A methionine on one of the target's strands lies among the starting binder's hydrophobic side chains, while another target strand pairs with the binder's backbone. The target is 3-methyl-2-oxobutanoate hydroxymethyltransferase from Nonlabens, possibly a single domain of it, and the binder is a 92-residue miniprotein. Every structure here, and every gain, loss or tie, is a computational estimate rather than a measurement.

Target sequence: MSEKQKPAEAVRDFFDFFHKKDTVSMKLMMVDHIILNSLIISETKGRKIIHTPVDSFLKSIAQIPDSVSFEERLIQIKTTNSKDIATVNASYEFYMNEGFTHNGTNVFTLLYIDDKWKIASITDTRQYP

Starting binder: MSYVLTVKNGDQTTETEVLESEEERKKRRYFSKEELKSLIEAFDEFARKKAKKEKEEKGEKGSDEVNEEFLKRHFPYFFEMYKFLKRQLEKQ

Here is the predicted structure of the unmutated complex.
Amino acid sequence: MSEKQKPAEAVRDFFDFFHKKDTVSMKLMMVDHIILNSLIISETKGRKIIHTPVDSFLKSIAQIPDSVSFEERLIQIKTTNSKDIATVNASYEFYMNEGFTHNGTNVFTLLYIDDKWKIASITDTRQYP
Amino acid sequence: MSYVLTVKNGDQTTETEVLESEEERKKRRYFSKEELKSLIEAFDEFARKKAKKEKEEKGEKGSDEVNEEFLKRHFPYFFEMYKFLKRQLEKQ
């Protein structure tokens, strides 16, 4: 008997696509009108909230130079799932060319439709030293 | 220590996975000055190429110069990180 995919597995797949710059597959995991918001925290520049349009987000990833490596390294994943809705909280450290840039937490909201988890929103924090 | 904890309460399931050991979390690698310069140049070089290509497609004359607004338009998701890298370089 097959089991329903876990929400955390969908989030791990999303980050696998992210690391490959496979923005086509990333977009296929998203609902129409996905909401992407970030809280940027800097000791020297304070706090601000940024809304990123999904196509701008995907374009930014697709345009990372091939000479630059990057990794959103997940530290802890906490998933809460009730039937067809889930949240996935993923704390992380971000590395570029193996150097630490910032850390934070992603909160994914997911909805189960057509036998797969689709991402309805990603809200994250980014803490810069 | 890595572990997984699963709790069920009615129709709700909560699962916590710890993916990175305490020892691994202590091993953050930071940039040298040379690494910062190289990374910033990789983004600047890409931006210069894109600016030049856009001018050629429009038949415009002018500089291939890149400014913050251009980078914000073409790297909006990473723009804040780019600014952080520049500040780190200035500190050194």
């Amino acid at each position: 008997m097959s089991e329903k995919q876990k929400p955390a597995e969908a989030v791990r797949d999303f980050f696998d696509f992210f690391h490959k710059k496979d923005t086509v597959s990333m977009k296929l995991m998203m609902v129409d009108h996905i909401i992407l918001n970030s809280l940027i925290i800097s000791e020297t520049k304070g706090r601000k909230i940024i809304h990123t349009p999904v196509d701008s987000f995907l374009k930014s990833i697709a345009q990372i130079p091939d000479s630059v490596s990057f990794e959103e390294r997940l530290i802890q994943i906490k998933t809460t799932n009730s039937k067809d809705i889930a949240t996935v909280n993923a704390s992380y450290e971000f590395y570029m060319n193996e150097g630490f840039t910032h850390n934070g937490t992603n909160v994914f909201t997911l909805l189960y439709i057509d036998d797969k988890w689709k991402i309805a929103s990603i809200t994250d924090t980014r803490q810069y030293p | 220590m890595s572990y997984v904890l699963t709790v069920k309460n009615g129709d709700q399931t909560t699962e916590t996975e710890v993916l990175e050991s305490e020892e691994e979390r202590k091993k953050r690698r930071y940039f040298s000055k040379e690494e910062l310069k190289s990374l910033i140049e990789a983004f600047d070089e890409f931006a210069r190429k894109k600016a030049k290509k856009e001018k050629e497609e429009k038949g415009e004359k002018g500089s291939d110069e890149v400014n913050e607004e251009f980078l914000k338009r073409h790297f909006p998701y990473f723009f804040e990180m780019y600014k952080f890298l520049k500040r780190q370089l200035e500190k050194q």

Each variant mutates the incumbent, the best binder so far, and is compared with it.

Is Phe43 to Tyr expected to compromise recognition of the target?

Prediction: Yes, recognition is compromised. This residue on the binder's second helix keeps its contacts with target Pro65 and Met96 and adds Val68. The likely cost is a polar hydroxyl in a hydrophobic patch. The starting design remains the incumbent.

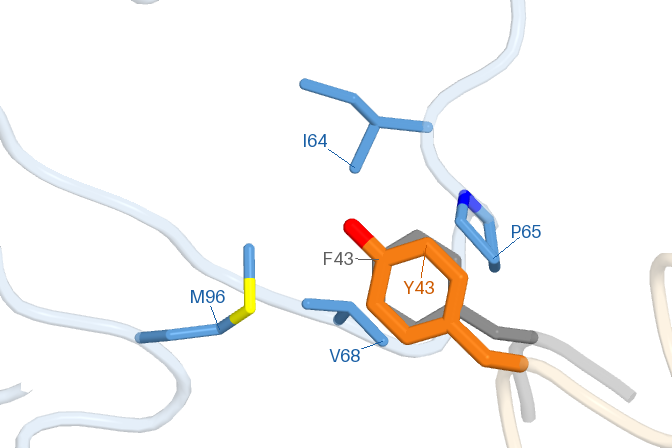
Phe43 to Tyr beside Ile64, Pro65, Val68 and Met96, with the old side chain gray, the new orange and target residues blue. Throughout, dashed lines are the polar contacts of just the one model drawn; some don't hold up in repeat predictions, and the text doesn't count them.

How would you characterise the modelled binding outcome of Lys50 to Gln?

Prediction: Unchanged binding. Glutamine removes a positive charge near target Lys59 but only grazes target Gln63, which the lysine rests against. Reduced repulsion may offset poorer packing, and Lys50 stays.

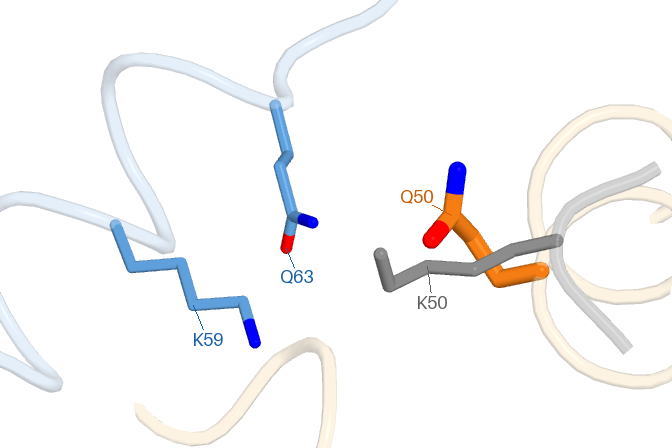
Lys50 to Gln near target Lys59 and Gln63.

Would Glu17 to Ile with Glu80 to Pro be a predicted gain or loss for binding?

Prediction: A gain. On the binder's pairing strand, position 17 gives up a salt bridge to target Arg12 but keeps its backbone hydrogen bond to Ile77. In the fourth helix, position 80 loses its salt bridge to target Lys48, holds on to Ile40 and gains Tyr128.

Isoleucine favors strands and proline can suit a helix's first turns, so local shape may outweigh the lost charge pairs, though neither mutation can be credited alone. This variant becomes the incumbent.

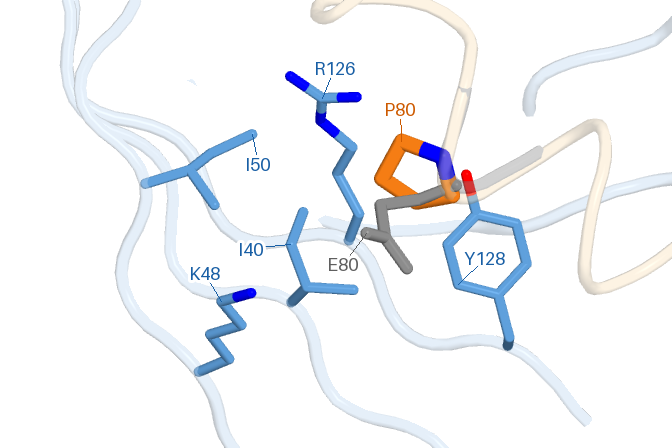
Glu80 to Pro among target Ile40, Lys48 and Tyr128.

Is the Glu20 to Met variant predicted to improve on the incumbent?

Prediction: No, it is roughly equal. Both residues in this binder loop lean on target Arg73 and hydrogen-bond to Ile75 through the backbone. Methionine adds packing against Ile75 to no evident benefit, so Glu20 stays.

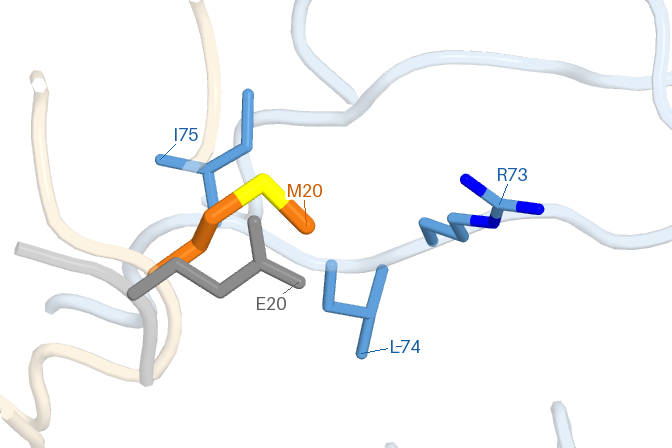
Glu20 to Met beside target Arg73, Leu74 and Ile75.

Is Glu15 to Lys with Arg29 to Glu expected to compromise recognition?

Prediction: Yes, recognition suffers. Position 15 loses both its salt bridge to target Lys6 and its backbone bond to Thr79, and the strand pairing frays at binder Thr13 and Glu20. Position 29, in a loop, loses hydrogen bonds to the backbone of target Asn97 and Glu98 and brings a negative charge near Glu98. Either reversal could be responsible, and both are dropped.

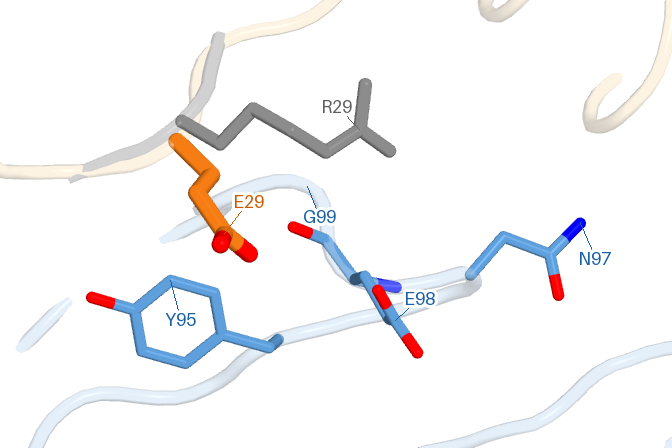
Arg29 to Glu near target Asn97 and Glu98.

What is the modelled binding outcome of Phe75 to Leu?

Prediction: Improved binding. From the loop before the binder's fourth helix, phenylalanine rests only on target Gln63, whereas leucine also reaches Ser60 and Ile64. The smaller, branched side chain seems to fit this target helix better. Binder Phe43 also shifts from target Pro65 to Ile64, and binder Phe78 picks up Phe70. Leu75 joins the incumbent.

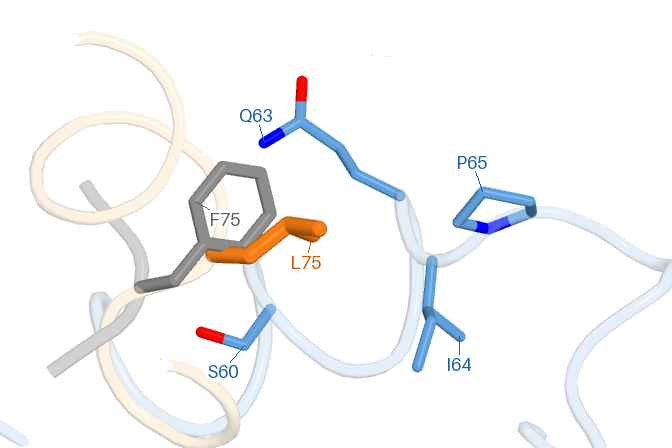
Phe75 to Leu against target Ser60, Gln63 and Ile64.

Would Thr14 to Ile with Tyr77 to Phe be a predicted gain or loss?

Prediction: Neither one. Strand position 14 only brushes target Thr79 and Thr80 with either side chain. In the fourth helix, Phe77 keeps the tyrosine's contacts with target Phe18, Phe57 and Arg126 and adds Ile61 and Phe94. The incumbent stands.

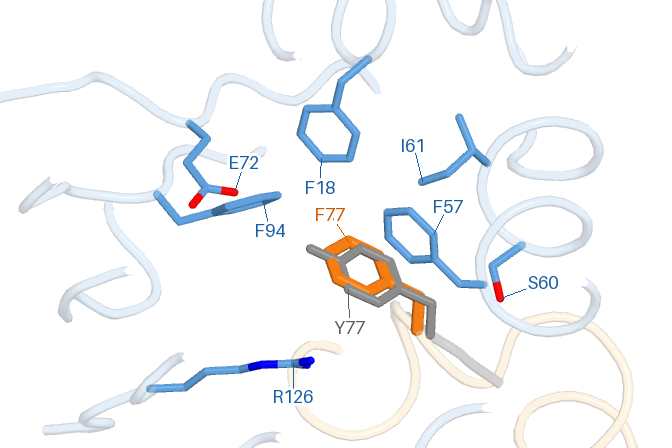
Tyr77 to Phe among target Phe18, Phe57, Ile61, Phe94 and Arg126.

Is the variant combining Arg29 to Lys and Tyr77 to Phe predicted to beat the incumbent?

Prediction: No, they are about level. Lysine loses the hydrogen bond to target Glu98's backbone, but retains the positive charge, the packing on Glu98 and the backbone bond to Phe100. Phe77 again reaches target Ile61 and Phe94. Neither mutation is kept.

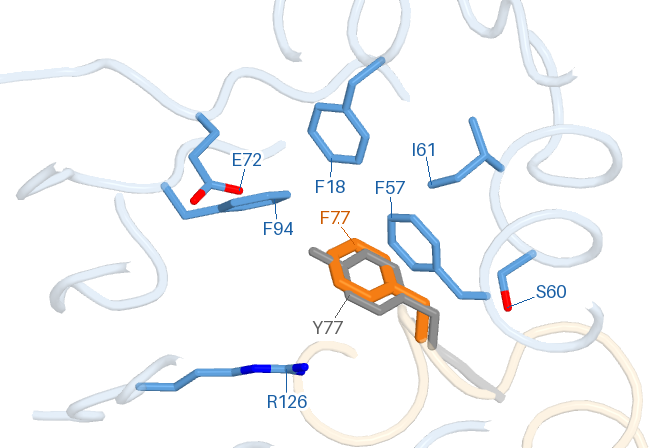
Tyr77 to Phe near target Phe57, Ile61 and Phe94.

Should Thr16 to Val with Arg28 to Lys compromise recognition in the model?

Prediction: No, recognition is unaffected. Valine lies against target Gln76 and Lys78 just as threonine does. In the binder's loop, lysine preserves arginine's salt bridge to target Glu93 and its packing on Phe100, so either positive side chain appears to serve. The incumbent holds.

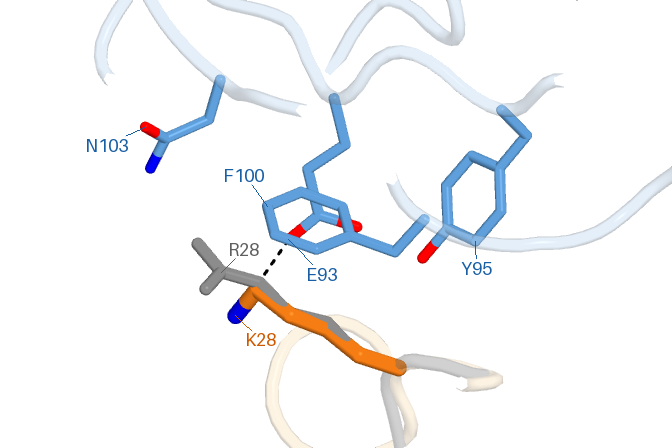
Arg28 to Lys beside target Glu93 and Phe100.

How would you characterise predicted binding with Thr16 to Val alone?

Prediction: Unchanged binding. The similarly shaped valine keeps the contacts with target Gln76 and Lys78, suggesting that the threonine hydroxyl contributes little. Thr16 stays.

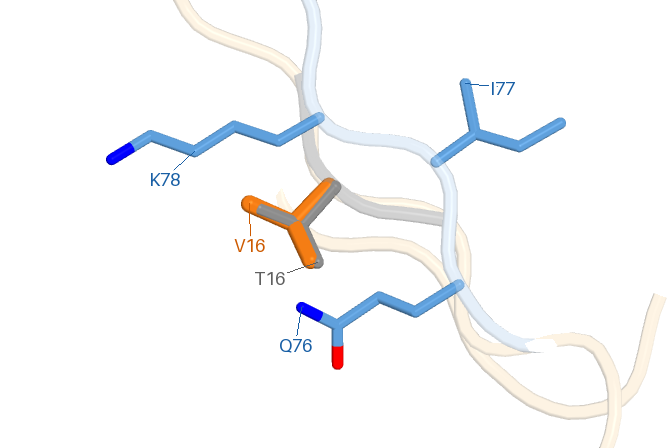
Thr16 to Val beside target Gln76 and Lys78.

Would Tyr77 to Phe alone be a computed gain or loss?

Prediction: Neither one. The ring stays in its largely hydrophobic pocket, again adding target Ile61 and Phe94, and its backbone still bonds to Ser60. The hydroxyl looks dispensable, yet the extra packing brings no advantage. Tyr77 stays.

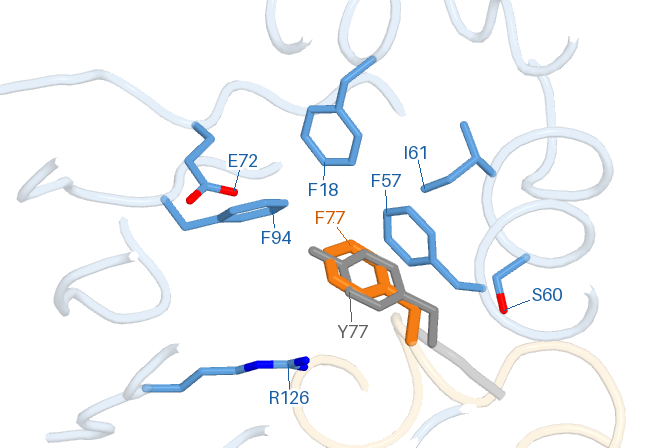
Tyr77 to Phe with target Phe18, Ser60, Ile61 and Phe94.

Is the variant with Ala42 to Gln and Phe84 to Val a predicted improvement?

Prediction: No, it is roughly equal. In the second helix, glutamine hydrogen-bonds to target Ser67 and rests on Val68, both of which alanine scarcely reaches. In the fourth, the smaller valine keeps target Tyr128 but loses Thr101 and Pro129. The effects may cancel, or both may be small. Neither mutation is carried forward.

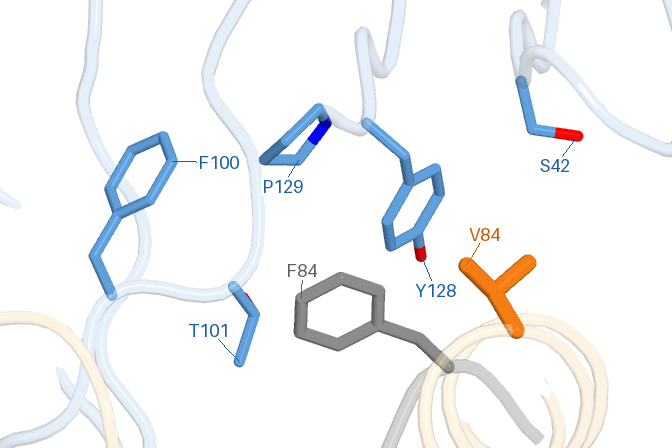
Phe84 to Val near target Thr101, Tyr128 and Pro129.

Is Val18 to Thr expected to compromise recognition?

Prediction: No, recognition is unaffected. This strand position trades packing against target Gln76 for a hydrogen bond to it, apparently an even exchange. Val18 stays.

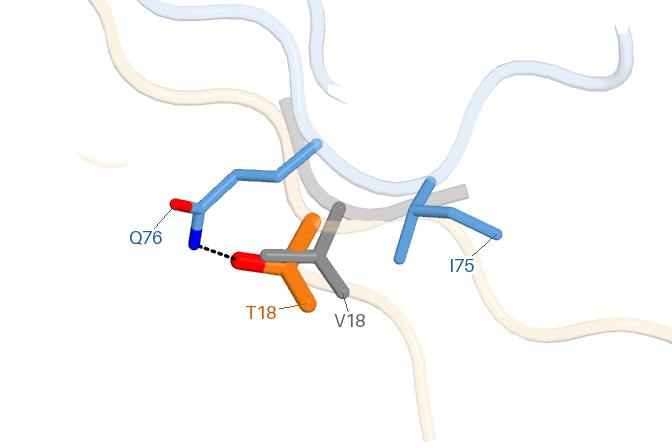
Val18 to Thr beside target Ile75 and Gln76.

What is the modelled binding outcome of Thr14 to Ser with Phe43 to Met?

Prediction: Impaired binding. Position 14 remains marginal, but flexible Met43 fails to hold the ring's contacts with target Ile64 and Met96. Binder Leu39 and Phe46 also lose target Val68 and Pro65, respectively. This points to position 43, although the mutation is not isolated. Both are discarded.

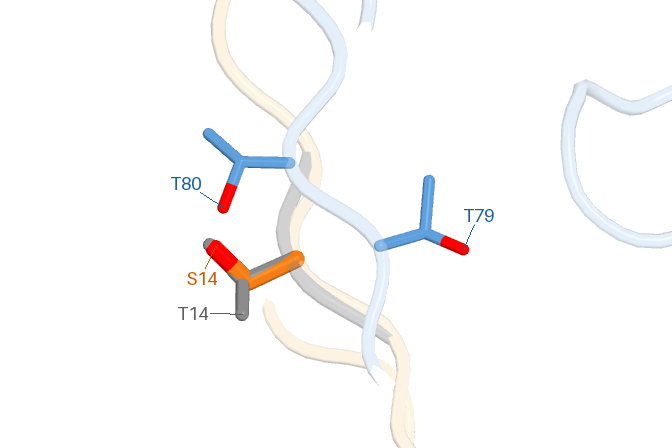
Thr14 to Ser near target Thr79 and Thr80.

Would Arg25 to Ser be a predicted gain or loss?

Prediction: Neither one. Arginine in the binder's first helix leans on target Ile75, while the short serine hardly reaches Ile75 or Glu93. That packing seems expendable, and the incumbent stands.

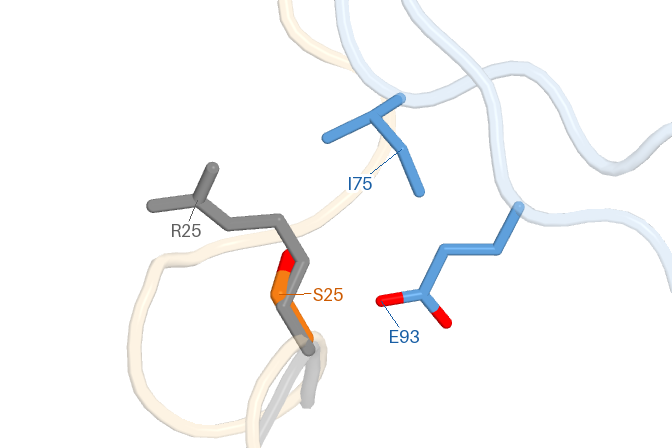
Arg25 to Ser near target Ile75 and Glu93.

Is the variant with Gln12 to Glu and Ile17 to Leu predicted to surpass the incumbent?

Prediction: No, the two are comparable. Position 12 rests on target Thr80 with or without a charge. Leu17 keeps the backbone bond to target Ile77 and adds packing there, without evident reward. Neither mutation is adopted.

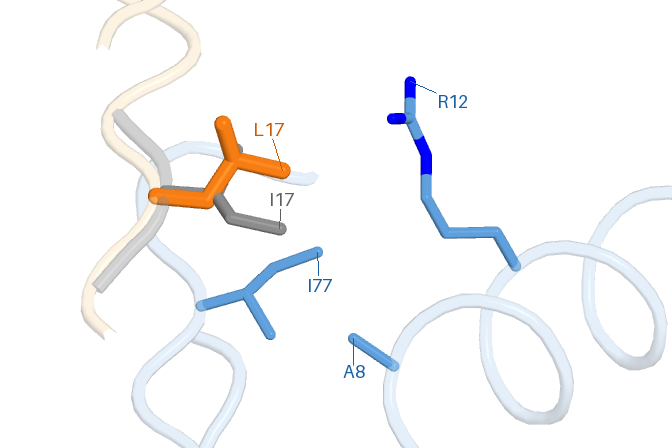
Ile17 to Leu beside target Ala8, Arg12 and Ile77.

The best design overall carries Glu17 to Ile, Phe75 to Leu and Glu80 to Pro. It is predicted to bind far better than the start, with a confidently modelled interface.

Final binder: MSYVLTVKNGDQTTETIVLESEEERKKRRYFSKEELKSLIEAFDEFARKKAKKEKEEKGEKGSDEVNEEFLKRHLPYFFPMYKFLKRQLEKQ

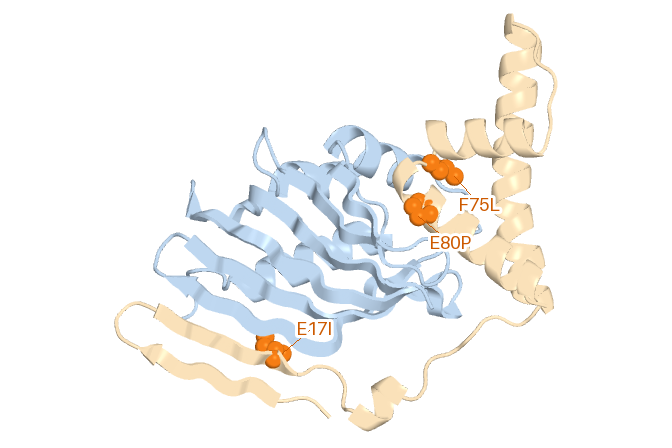
The final complex, with the target pale blue, the binder pale orange and side chains that differ from the start as orange spheres.

What does this target want from a binder?

The predictions favor backbone pairing from binder positions 13, 15, 17, 19 and 20 to the target strand running from Ile75 to Asn81. Alongside it, binder Phe31, Leu39, Phe43, Phe78 and Met81 form a hydrophobic cluster around target Met96. Position 43 does best with phenylalanine, position 75 prefers leucine against the target helix, and position 77 accepts either phenylalanine or tyrosine. Ile17 and Pro80 are favored as a pair, despite the salt bridges they replace.

The models also support keeping binder Glu15 opposite target Lys6, and positive side chains at 28 and 29 near target Glu93 and Glu98. Binder positions 16, 18, 20, 25 and 50 tolerate the substitutions tried. The changes to avoid are tyrosine at 43, probably methionine there too, and the joint charge reversal at 15 and 29.